# Reshaping a nanobody against a biotin carboxyl carrier protein

We start with a 122-residue nanobody, modelled with all three CDR loops and part of its framework against the biotin carboxyl carrier protein subunit of a bacterial acetyl-CoA carboxylase. Every structure and outcome here is computed rather than measured.

The target: MKNYTITVNGNVYDVTVEETGSTPSTASAPRRAAAPAAAAPKAAAPAGAGSIKVEAGAAGKVFKLEAKVGDAVKKGDTLLILEIMKMETPVVAPQDGTVASIDVAVGDSVESGALLATLN

The starting design: QVQLQESGGGLVQAGGSLRLSCAASGNIYRINAEGWYRQAPGKERELVAGINSLGTIKYADSVKGRFTISRDNAKNTVYLQMNSLKPEDTAVYYCAVIVLYYGSTVEPYPYWGQGTQVTVSS

Numbering runs sequentially along each chain, without an antibody scheme. The binder's A33, Y37, L47, I98, P110 and W112 gather around the target's M85 and M87. Binder residues N32, Y37, N52 and K58 hydrogen-bond to the target backbone at P90, M85, E88 and K86, respectively. Farther out, the binder's Y29, L54 and Y102 rest on the target's K75, P90 and P94.

Each candidate makes substitutions in the working design, the best binder so far, and is compared with it.

## 1. G35L+L54F+G103S

With G35L+L54F+G103S, the nanobody is expected to be a weaker binder. Previously, L54 lay against target P90, while G35 and G103 just grazed target M87 and K53. The candidate cannot be placed reliably on the target, so we have no new contacts to explain the result. We keep the starting design.

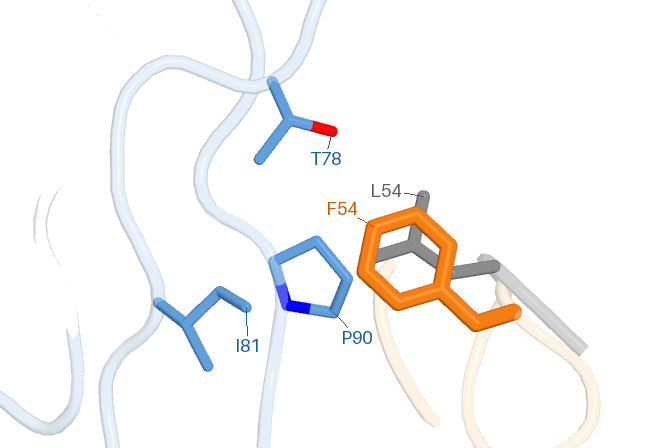
L54F is shown near target T78, I81 and P90, with the old side chain gray, the new one orange and target residues blue. In every panel, a dashed line is a polar contact in that particular model; a bond that most other predictions lack is treated as absent in the text.

## 2. R30V+L54R+G103W

R30V+L54R+G103W leaves expected binding about the same. The pose shifts, and R54 in CDR2 keeps the contact with target P90, reaches T78 and forms a salt bridge with E66. Neither V30 nor W103 finds a lasting partner. A new salt bridge, then, does not guarantee progress, and the working design stays.

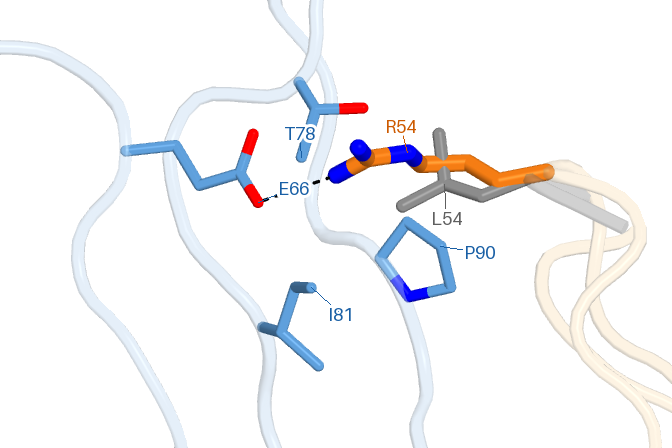
L54R is shown with target E66, T78, I81 and P90, the old binder overlaid on the new pose.

## 3. Y102K+E107R+P108L

Y102K+E107R+P108L, all in CDR3, is expected to make a stronger binder. Position 102 lets go of target P94, but R107 forms a salt bridge with target E55, and L108 brushes a surface where proline had no consistent contact. Binder K58 also pairs with target E83. Replacing a negative charge with a positive one near E55 plausibly helps, though this candidate cannot separate the substitutions. All three are carried forward.

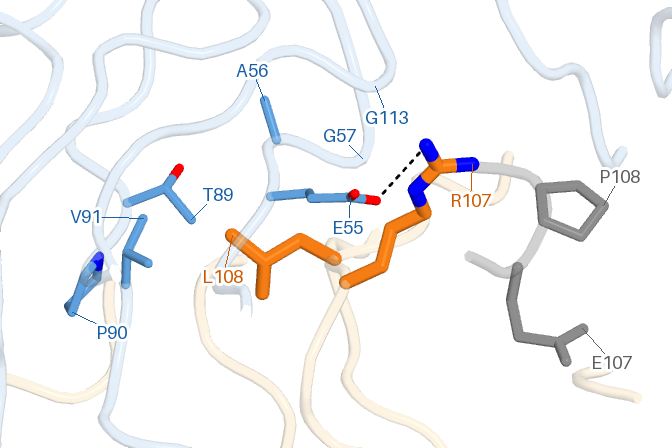
P108L and E107R appear with target E55, A56, G57, T89, P90 and V91, the old binder overlaid on the new pose.

## 4. N32S+L100I+L108I

N32S+L100I+L108I is expected to be neither a stronger nor a weaker binder. S32 preserves the hydrogen bond to target P90's backbone, and position 100 remains peripheral. I108 makes backbone hydrogen bonds with target E55 and G57 and meets V91, while binder K58 loses its salt bridge. Gains and losses may cancel, and we keep none of these substitutions.

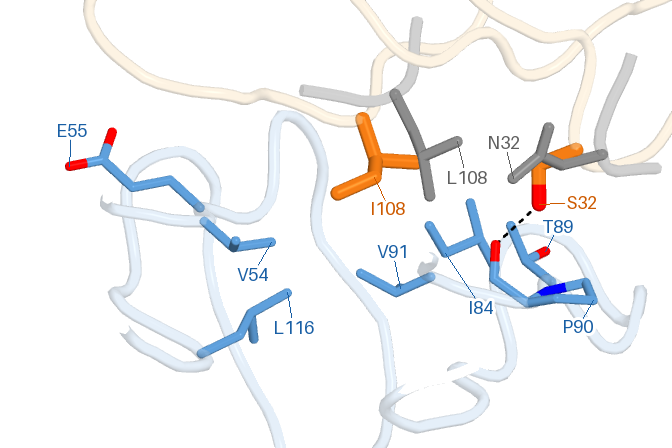
L108I and N32S are drawn with target V54, E55, I84, T89, P90 and V91.

## 5. E34F

E34F makes little difference to expected binding. Glutamate and phenylalanine both only skim target M87 from this CDR1 position, and neighbouring binder A33 loses contact with target T89. The ring apparently finds little to grip, so E34 stays.

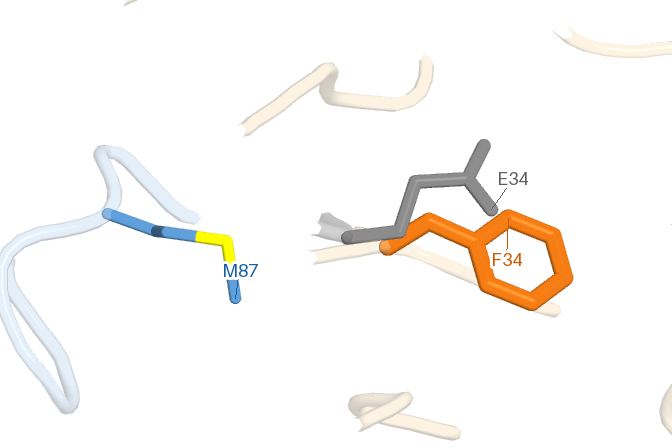
E34F is shown beside target M87.

## 6. V106F

With V106F alone, we expect a much stronger binder. Valine touched target P94 and made a backbone hydrogen bond with E55. Phenylalanine keeps both, spreads across target I52, V54 and Q95, and adds a backbone bond with K53. Binder Y29 and L100 also settle against target P94, although the K58 salt bridge goes.

The likely explanation is that the ring covers a largely hydrophobic patch too wide for valine, steadying CDR3 along the target's strand. F106 joins the working design.

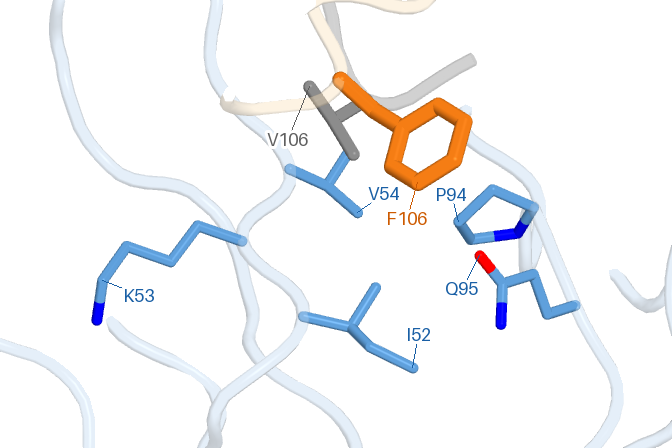
V106F is shown among target I52, K53, V54, P94 and Q95.

## 7. N32L+L100F+F106L

N32L+L100F+F106L is expected to be a far weaker binder. L32 touches target T89, but its nonpolar side chain cannot hydrogen-bond to P90. F100 trades target P94 for V54 and V92. L106 gives up target I52, V54, Q95 and the backbone bond with K53. The losses at 32 and 106 could both contribute, and we set the candidate aside.

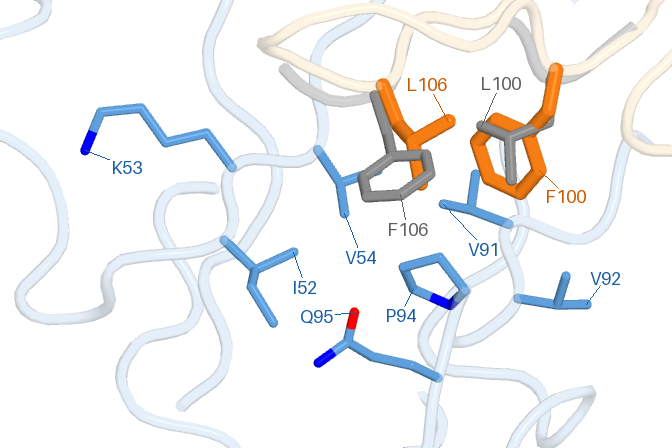
F106L and L100F appear with target I52, K53, V54, V92, P94 and Q95.

## 8. R107Y

For R107Y, the expectation is a weaker binder. Arginine lay along target E55, A56 and G57, forming a salt bridge with E55. Tyrosine holds only E55, through contact and a hydrogen bond, and binder T105 loses its own hydrogen bond to that glutamate. This single substitution suggests that arginine's charge and reach matter, so R107 stays.

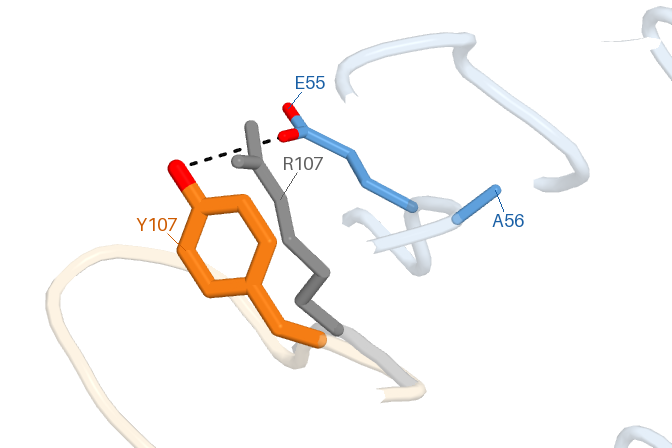
R107Y is shown with target E55 and A56, the old binder overlaid on the new pose.

## 9. E34Y

E34Y is expected to bind about as well as the working design. Like phenylalanine, tyrosine only brushes target M87, and binder A33 again loses target T89. The hydroxyl seems to add nothing, and we leave it out.

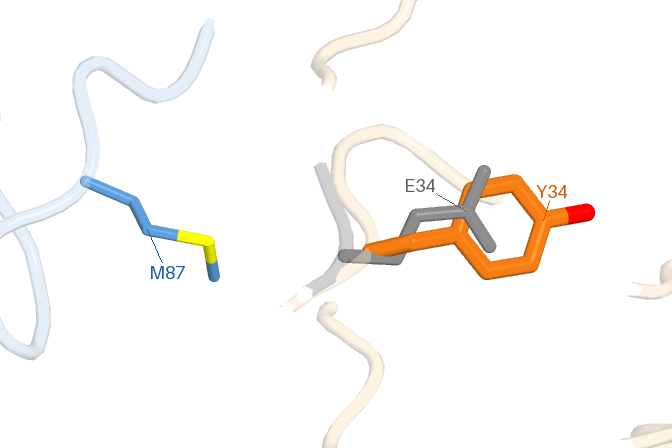
E34Y is drawn next to target M87.

## 10. I98L+L108P+P110F

I98L+L108P+P110F gives what is expected to be a much weaker binder. I98 touched target I84, M85, M87 and T89, whereas leucine retains only T89. Proline at 108, which has no backbone NH to donate, loses the hydrogen bonds that L108 now makes with target E55 and G57. F110 exchanges target A58 and M85 for I84. Both methionine contacts and strand pairing suffer, and either could explain the drop. The working design stands.

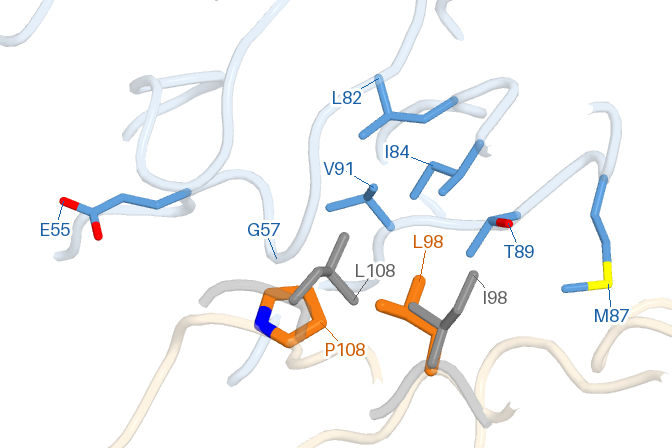
L108P and I98L appear with target E55, G57, I84, M87, T89 and V91.

## 11. Y29H+L54G+R107Y

From Y29H+L54G+R107Y, we expect a far weaker binder. H29 keeps a hydrogen bond to target P94's backbone but loses tyrosine's packing against K75 and P94. G54 has no side chain to lay on target P90, and Y107 again forfeits the salt bridge. The drop exceeds that for R107Y alone, suggesting an added cost at 29, 54 or both. Nothing carries forward.

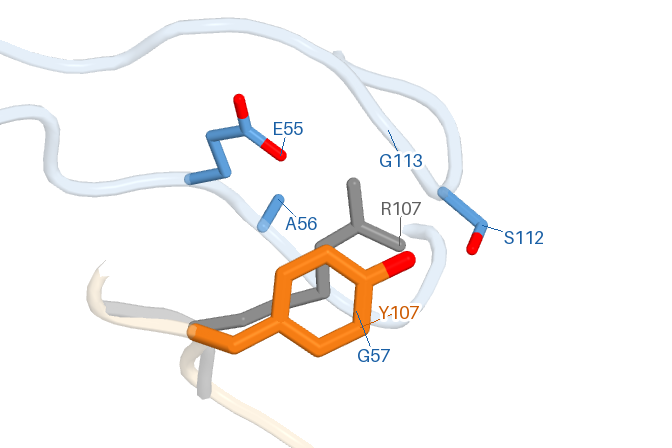
R107Y is shown with target E55, A56, G57, S112 and G113.

## 12. R30I+N32S+Y109S

R30I+N32S+Y109S is expected to be a stronger binder. I30 keeps the contact with target V92 and adds K75. S32 retains the hydrogen bond to target P90 and now nestles against that residue, while S109 largely withdraws from target G57. A closer CDR1 fit may be responsible, though no substitution is isolated. All three enter the working design.

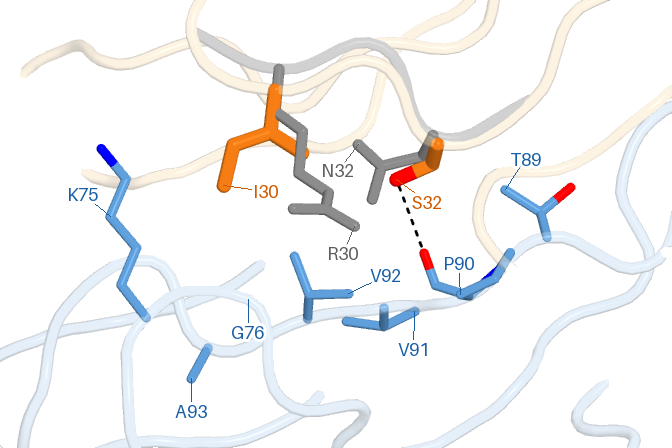
N32S and R30I are drawn with target K75, T89, P90, V91 and V92.

## 13. S32A+T56S+R107G

With S32A+T56S+R107G, a weaker binder is expected. A32 lacks the hydroxyl to bond with target P90, and G107 loses the salt bridge to target E55. Position 56 gives up only a glancing contact with target E88, so the other two are likelier causes. We retain the working design.

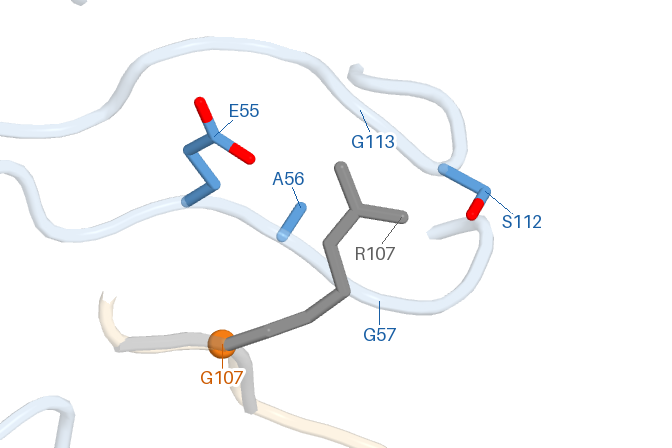
R107G appears with target E55, A56, G57, S112 and G113.

## 14. S32R+E34D+G50P

S32R+E34D+G50P is expected to make a much weaker binder. R32 reaches target V92 but loses the bond to P90, and binder I30 loses target K75 and V92, perhaps through crowding. D34 remains marginal. P50 gains closer contact with target M87, yet binder K58 no longer bonds to target K86. Proline may distort CDR2, though we cannot divide up the blame. The candidate is dropped.

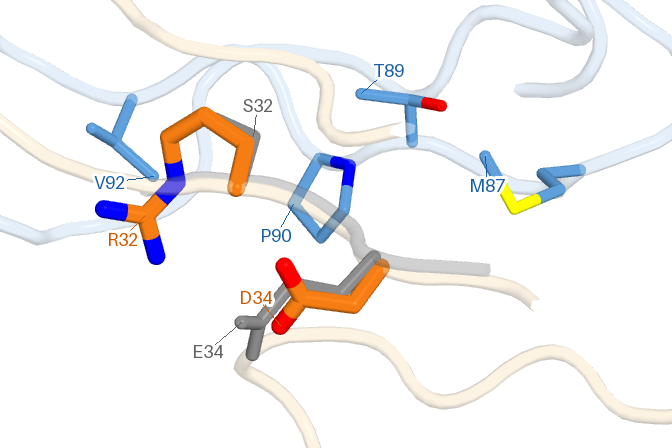
S32R and E34D are shown with target M87, T89, P90 and V92.

## 15. A33H+F106K+R107L

For A33H+F106K+R107L, we expect a far weaker binder. H33 adds target M85 to alanine's contacts, but K106 leaves the hydrophobic patch for target G57 and loses its backbone bonds. L107 abandons the salt bridge and lands on target V54 and P94. The loop seems to slip, placing leucine where the ring had been. These substitutions are not kept.

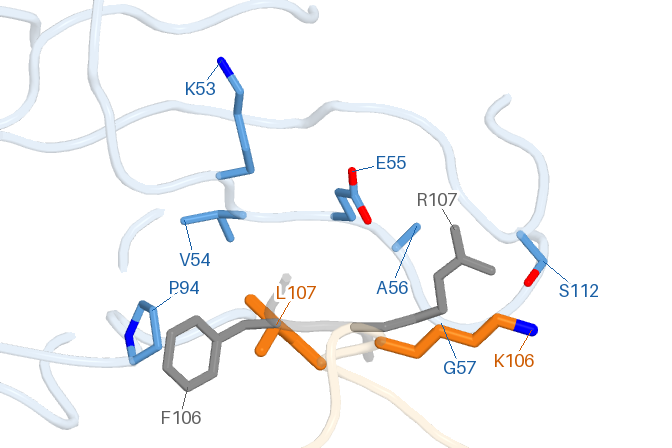
R107L and F106K appear with target K53, V54, E55, A56, G57 and P94.

## What this target wants

The best design is candidate 12, carrying R30I+N32S+Y102K+V106F+E107R+P108L+Y109S. It is expected to be a much stronger binder than the start, and its interface is predicted with confidence.

Its sequence: QVQLQESGGGLVQAGGSLRLSCAASGNIYIISAEGWYRQAPGKERELVAGINSLGTIKYADSVKGRFTISRDNAKNTVYLQMNSLKPEDTAVYYCAVIVLYKGSTFRLSPYWGQGTQVTVSS

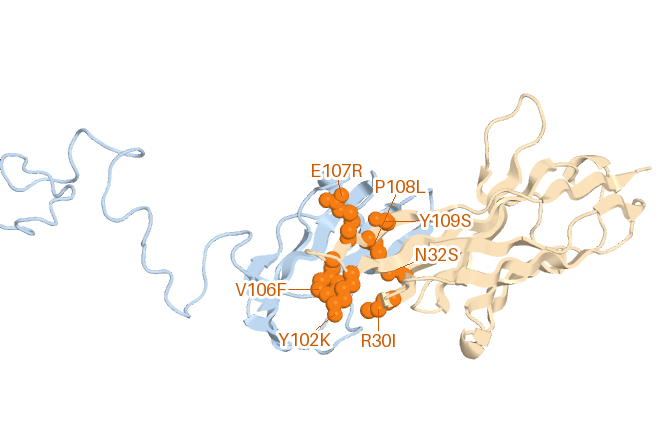
The whole final complex shows the target in pale blue, the binder in pale orange and side chains that differ from the start as orange spheres.

The predictions favor a CDR3 whose backbone pairs with target K53, E55 and G57, with phenylalanine at 106 covering target I52, V54 and P94, and arginine at 107 facing target E55. Those two side chains have the clearest support, from single substitutions.

More tentatively, they favor a small hydrogen-bond donor at binder position 32 for target P90, and nonpolar or aromatic surface at binder positions 29, 30 and 54. Binder I98 and the untested framework residues Y37, L47 and W112 supply a hydrophobic seat for target M85 and M87, while aromatics at binder position 34 offer no predicted gain.

The changes to avoid, judging mostly from combined substitutions, are a smaller or charged residue at 106, loss of the positive charge at 107, proline at 108, and a nonpolar or bulky side chain at 32.